User: The target is a J domain-containing protein from Candidatus Altarchaeota.

Target sequence: MESDNFEQIDKARKSLNLGETATLKEIKEAYRELVKRYHPDRYKGRKKKEFEERMKEINKAYKLIMEYCENYRYSFTKKGVEDFYSKYMKGFQEDWMWGPGKENKEIKKDDYRGI

Starting binder: SSSSGGDDDEDEAIEVLFDLLDFGAENYPDEGDKALSIEYEVYIEVLRRGLSKDEAIRLFVSRLRR

Predicted structure:
Amino acid sequence: MESDNFEQIDKARKSLNLGETATLKEIKEAYRELVKRYHPDRYKGRKKKEFEERMKEINKAYKLIMEYCENYRYSFTKKGVEDFYSKYMKGFQEDWMWGPGKENKEIKKDDYRGI
Amino acid sequence: SSSSGGDDDEDEAIEVLFDLLDFGAENYPDEGDKALSIEYEVYIEVLRRGLSKDEAIRLFVSRLRR
Repeated sequence: MESDNFEQIDKARKSLNLGETATLKEIKEAYRELVKRYHPDRYKGRKKKEFEERMKEINKAYKLIMEYCENYRYSFTKKGVEDFYSKYMKGFQEDWMWGPGKENKEIKKDDYRGI
Repeated sequence: SSSSGGDDDEDEAIEVLFDLLDFGAENYPDEGDKALSIEYEVYIEVLRRGLSKDEAIRLFVSRLRR
């Protein structure tokens, strides 16, 4: 395996028409769209072989991207989770509808705004 | 359903293809381009014959073992 993992991932995401970021859903949707585009019944003769090779490239890229995603470590710390969600909810820390057991009790008055 | 040329058949075949690629990557990571070629061939058979996931995987393993 080559030691330039970034180059391999960058090439793979470009093969899938992905930007520099994507969710798993977006990755699978991008792959699905390519599979439909290169459907074998759309092309015959010499063009068929060209599209077959493109499909193999796309499949290789998908496998590599999914391996990267499957080995990615998601953070379950308070900060990690808060960074991910960018704090969509603001202005209350009450558990008026949320029972006890919430680990994130730091939605406090410091960032208060009425809802 | 009964329409073999509809989007439902292609979407089902793509779901089988997802499973096939996952299976090949997990169980035969060292086969590289050979696995990719056979996975594509099996996907063609899924489209043509409506193979189930189990049938597609069995066909893949059978061809890979050659």

All structures and binding outcomes here are computed predictions, not measurements. What do the binder mutations p.Glu10Arg and p.Tyr40Arg do as a first step?

Expert: They are predicted to weaken binding greatly. Originally, Glu10 in the binder's first helix rests against target Lys36 and His39, and Tyr40 in its second against target Glu52 and Met55. The variant has no reliable pose; added positive charge may suit this lysine-rich surface poorly.

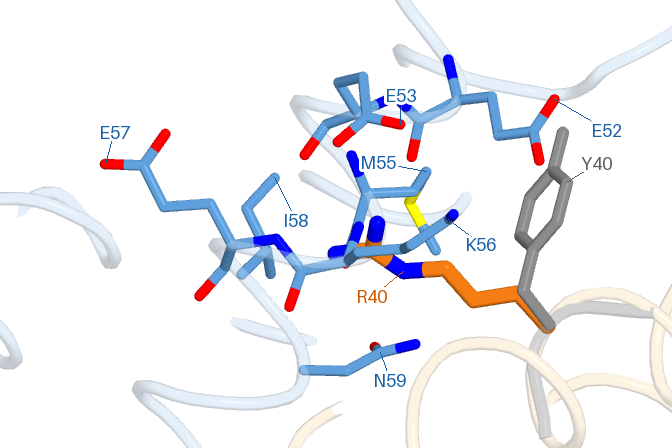
p.Tyr40Arg overlaid on the earlier pose, old side chain gray and new orange, with target residues including Glu52 and Met55 blue. These views use one predicted model apiece and draw its polar contacts as dashes; only those that persist from model to model count as bonds in the text.

User: What about p.Glu39Gln with p.Arg48Gln?

Expert: The pair comes out behind in the prediction. In the second helix, Gln48 escapes a like-charge encounter with target Lys48 and grazes target Asp41, but Gln39 loses the salt bridge to target Lys63. That loss may outweigh the relief.

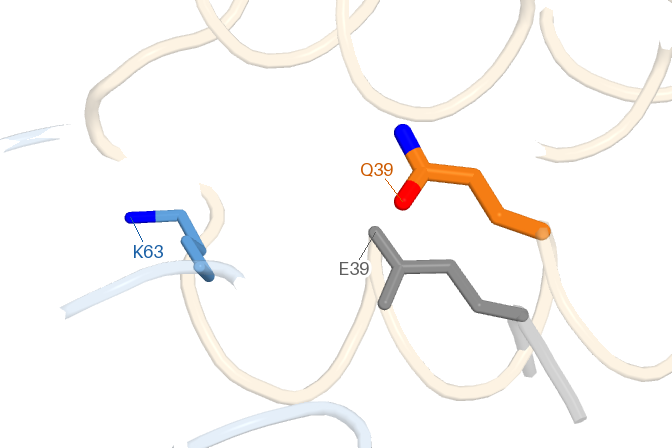
p.Glu39Gln beside target Lys63.

User: And p.Ala25Gly with p.Glu39Val?

Expert: Computed binding goes down sharply. Both positions let go of target Lys63, as does binder Leu21. Valine cannot pair with lysine's charge, and glycine may loosen the first helix.

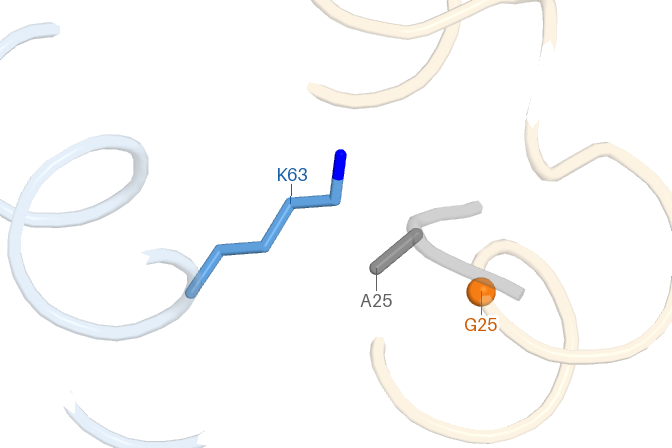
p.Ala25Gly near target Lys63.

User: What does p.Ser2Pro do?

Expert: It is expected to hurt. Neither residue at this loop position holds a target contact. Binder Ser37 loses its hydrogen bond to target Lys56, but the contacts do not explain why.

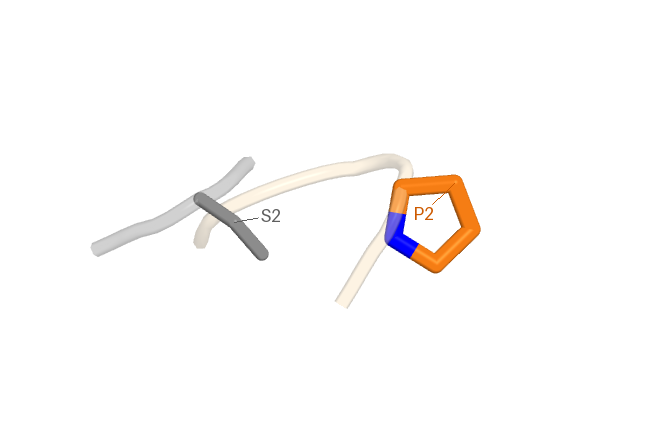
p.Ser2Pro, the old binder overlaid on the new pose, with no target residue nearby.

User: Next, p.Asp11Trp and p.Leu21Phe?

Expert: They fall far behind in the prediction. In the incumbent's first helix, Asp11 pairs with target Lys36, and Leu21 nestles among target Tyr31, Asn59, Tyr62 and Lys63. No dependable pose emerges, perhaps through lost charge pairing or crowding by the rings.

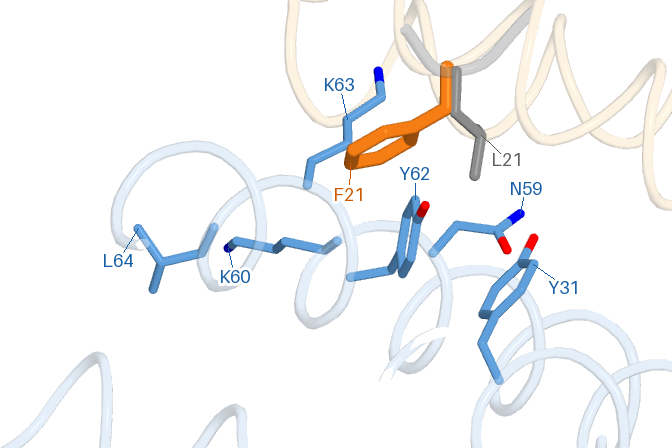
p.Leu21Phe on the earlier pose, amid target Tyr31, Asn59, Tyr62 and Lys63.

User: How does p.Tyr43Phe fare?

Expert: It is predicted to weaken binding. Tyr43, in the second helix, touches target Val35, while phenylalanine also reaches target His39, Pro40 and Met55. The wider contact leaves the cost of removing the hydroxyl unexplained.

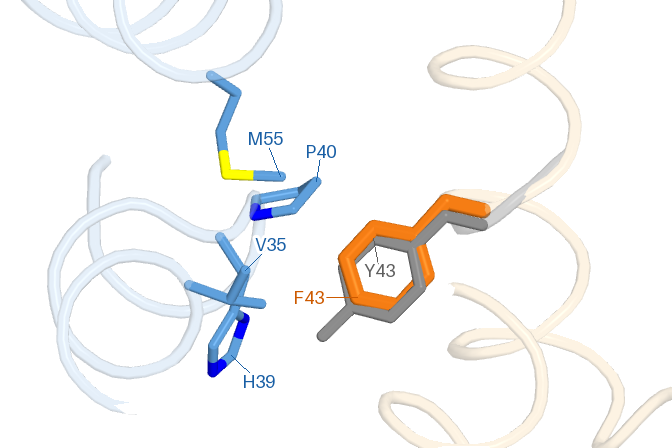
p.Tyr43Phe with target Val35, His39, Pro40 and Met55.

User: What of p.Leu21Arg plus p.Ala35Gly?

Expert: Computed binding goes down. Arg21 trades leucine's packing for hydrogen bonds to target Tyr31 and Asn59, and Gly35 gives up a faint touch on target Lys63. Polar bonds may not replace the nonpolar fit, or glycine may destabilize the second helix.

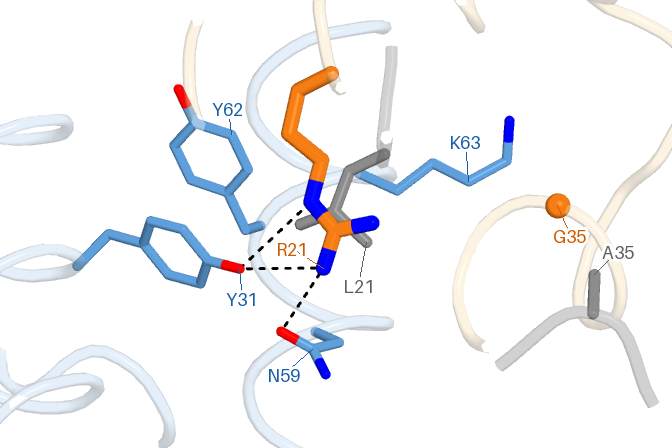
p.Leu21Arg and p.Ala35Gly with target Tyr31, Asn59, Tyr62 and Lys63.

User: And p.Glu15Lys with p.Leu21Met?

Expert: This step is expected to hurt badly. Binder Glu15 normally forms a salt bridge with target Arg32, which lysine would probably repel, and methionine may fit the Leu21 site less well. The variant cannot be placed confidently, so its contacts are unknown.

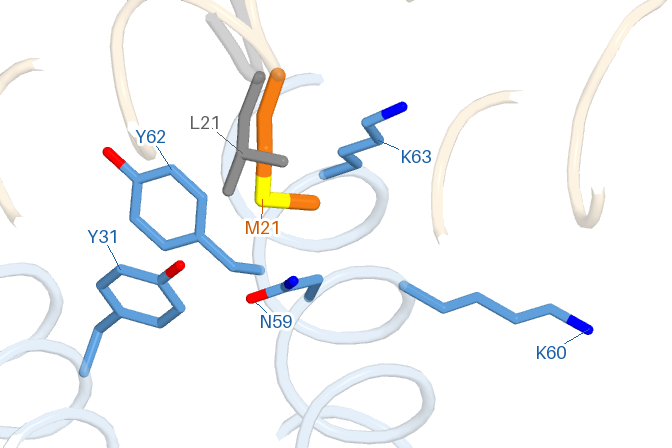
p.Leu21Met on the earlier pose, near target Tyr31, Asn59, Tyr62 and Lys63.

User: What follows from p.Tyr40Arg and p.Ile44Phe?

Expert: Computed binding goes down steeply. The incumbent sets Tyr40 against target Glu52 and Met55, and Ile44 against target Pro40. Both variants containing Arg40 lack a trustworthy pose, which casts suspicion on it without isolating it.

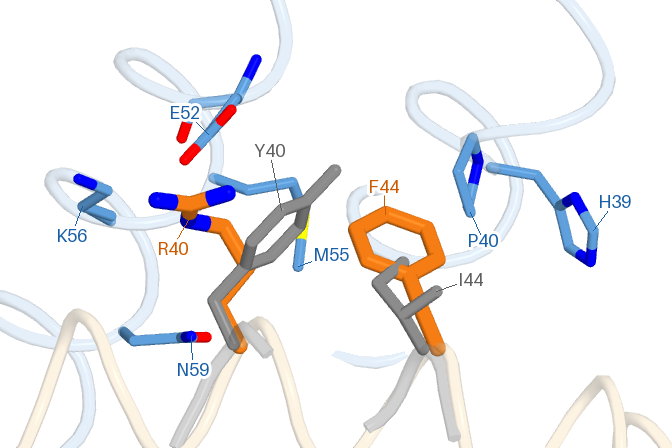
p.Tyr40Arg and p.Ile44Phe on the earlier pose, by target Pro40, Glu52 and Met55.

User: How about p.Phe18His with p.Arg48Leu?

Expert: They are predicted to weaken binding severely. Binder Phe18 lies among target Lys28, Tyr31, Arg32 and Tyr62, where histidine may be too polar. Although Leu48 removes a positive charge near target Lys48, no convincing pose remains.

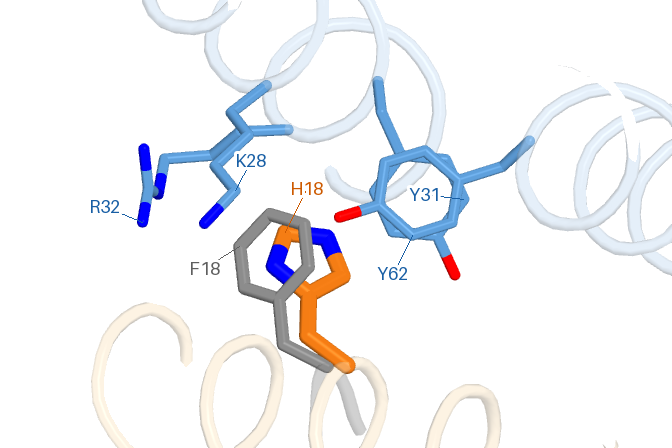
p.Phe18His on the earlier pose, among target Lys28, Tyr31, Arg32 and Tyr62.

User: And p.Glu39Trp alone?

Expert: It comes out far behind in the prediction. A bulky neutral ring replaces the acidic partner of target Lys63, and the binder's placement becomes uncertain. Size and lost charge could both contribute.

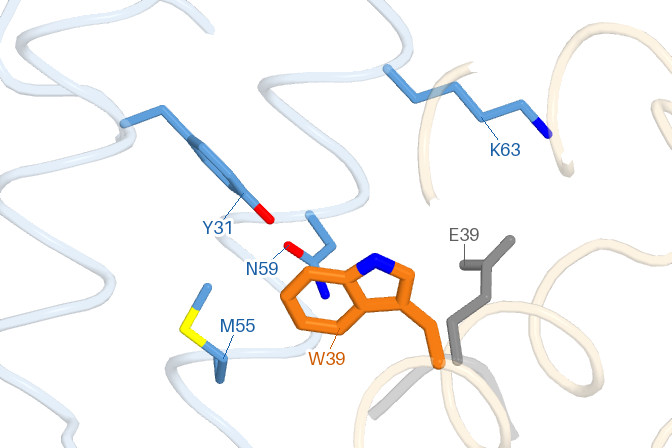
p.Glu39Trp with target Tyr31, Met55, Asn59 and Lys63.

User: What do p.Ala25Val and p.Ser37Gln do?

Expert: They are expected to hurt greatly. Val25 only brushes target Lys63 and Glu70, while Gln37 loses serine's hydrogen bond to target Lys56. Binder Leu21 also leaves target Asn59 and Lys63, suggesting that the larger side chains disturb the fit.

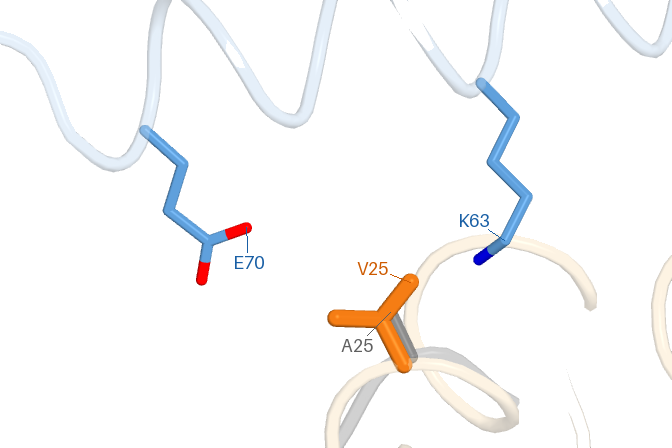
p.Ala25Val near target Lys63 and Glu70, the old binder overlaid on the new pose.

User: What about p.Ser37Asp?

Expert: It is predicted to strengthen binding and becomes the incumbent. Asp37 only skims target Lys56 in place of the hydrogen bond, but binder Asp33 gains a salt bridge to target Lys60. Negative charge may suit these lysines, even though binder Leu21 and Glu39 lose contact with target Lys63.

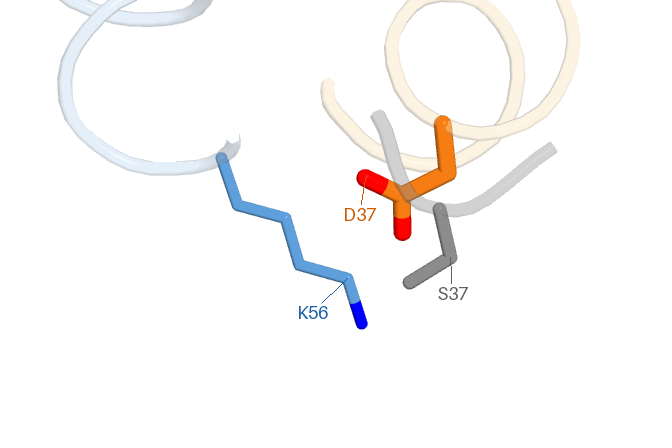
p.Ser37Asp beside target Lys56.

User: On that incumbent, what does p.Ile44Leu do?

Expert: Computed binding stays about level, so Ile44 remains. Both side chains lean on target Pro40, which seems to accept either nonpolar shape.

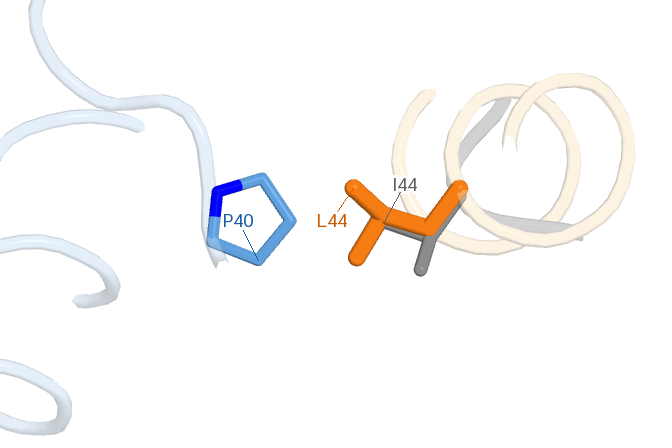
p.Ile44Leu beside target Pro40.

User: And p.Glu10Gln with p.Ile44Met?

Expert: The prediction puts them far behind. Position 10 loses target Lys36, His39 and the incumbent's salt bridge to target Arg42, while position 44 loses target Pro40. The binder shifts, taking its Phe18 and Leu21 off target Tyr62, so either mutated position may help anchor it.

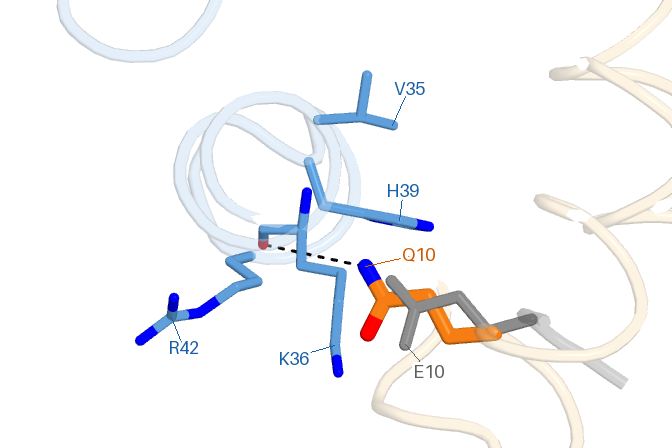
p.Glu10Gln with target Val35, Lys36, His39 and Arg42.

User: How does p.Tyr43Phe fare with Asp37 present?

Expert: Computed binding goes down sharply. Phenylalanine again extends from target Val35 to His39, Pro40 and Met55, while binder Asp33 stops packing against target Lys60. The hydroxyl appears to matter in both backgrounds, though the contacts do not show how.

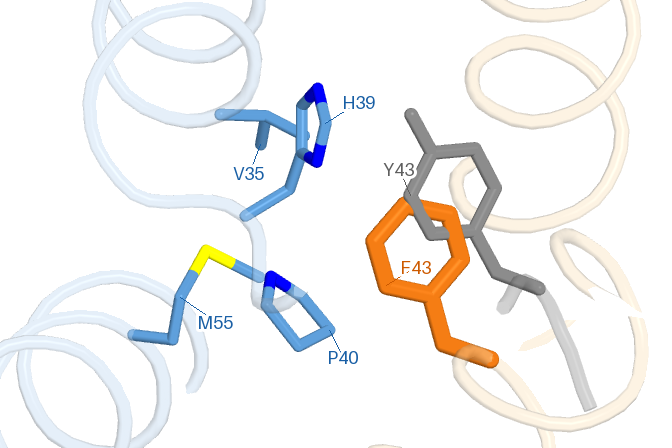
p.Tyr43Phe among target Val35, His39, Pro40 and Met55.

User: What of p.Glu10Arg plus p.Glu15Leu?

Expert: Together they are expected to hurt severely. They remove the acidic partners of target Arg42 and Arg32, and no reliable pose results. Lost attraction and new repulsion are plausible causes.

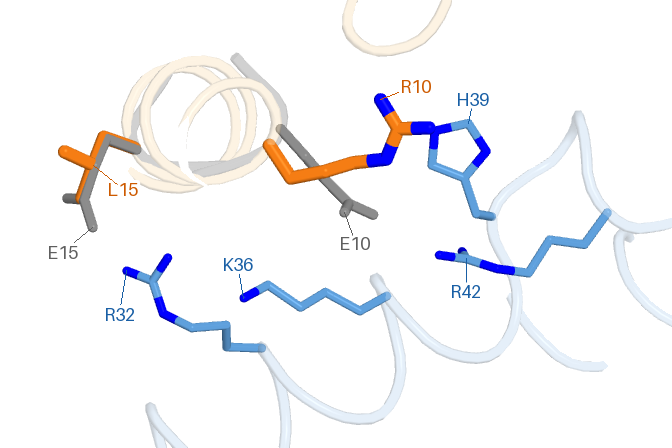
p.Glu10Arg and p.Glu15Leu on the earlier pose, by target Arg32, Lys36, His39 and Arg42.

User: And p.Asp8Glu with p.Phe18Met?

Expert: They come out ahead in the prediction, and both are kept. Neither acid at position 8 contacts the target steadily, while Met18 retains phenylalanine's target neighbours Lys28, Tyr31, Arg32 and Tyr62. Binder Leu21 regains target Asn59 and Lys63, and Asp37 forms a salt bridge with target Lys56, though other contacts lapse, including binder Leu17 with target Tyr31. Flexible methionine may let the helices settle better, but this step does not separate the mutations.

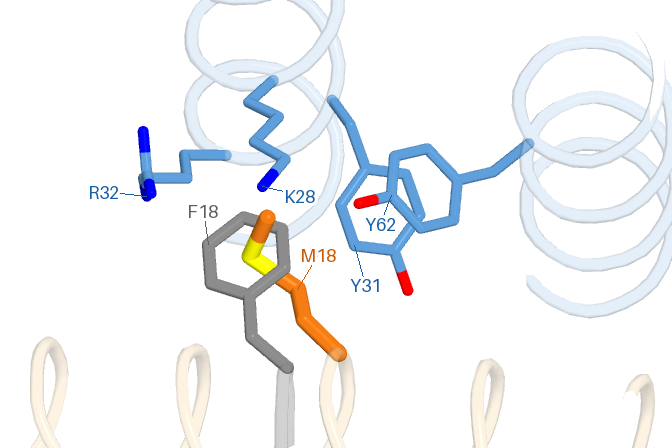
p.Phe18Met among target Lys28, Tyr31, Arg32 and Tyr62.

User: Which design is best overall?

Expert: The one carrying p.Asp8Glu, p.Phe18Met and p.Ser37Asp, which is far ahead of the start in the prediction and has a confidently modelled interface.

Its sequence: SSSSGGDEDEDEAIEVLMDLLDFGAENYPDEGDKALDIEYEVYIEVLRRGLSKDEAIRLFVSRLRR

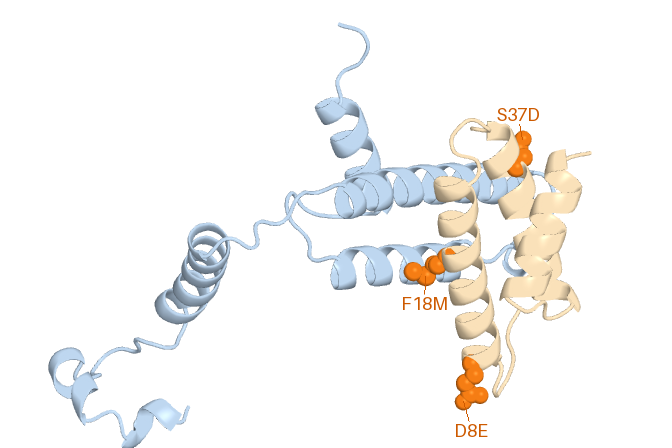
The final complex, target pale blue and binder pale orange, with side chains that differ from the start as orange spheres.

User: What does this target want from a binder?

Expert: The predictions favor two helices with nonpolar contacts bordered by acids. On the first, Ile14 and Leu17 cover target Val35, while Met18 and Leu21 meet target Tyr31 and Tyr62. On the second, Leu36 lies against target Asn59 and Lys60, Tyr40 against target Met55, and Ile44 and Leu47 against target Pro40, with leucine also tolerated at 44. Binder Asp11, Glu15, Asp37 and Glu39 pair with target Lys36, Arg32, Lys56 and Lys63 respectively, and binder Glu10 rests on target His39.

The predictions argue against tryptophan at binder position 39, phenylalanine at 43 and proline at 2. Less certainly, since those mutations come in pairs, they also disfavor removing interface acids, adding positive charge at the interface, placing glycine in the helices and replacing binder Leu21.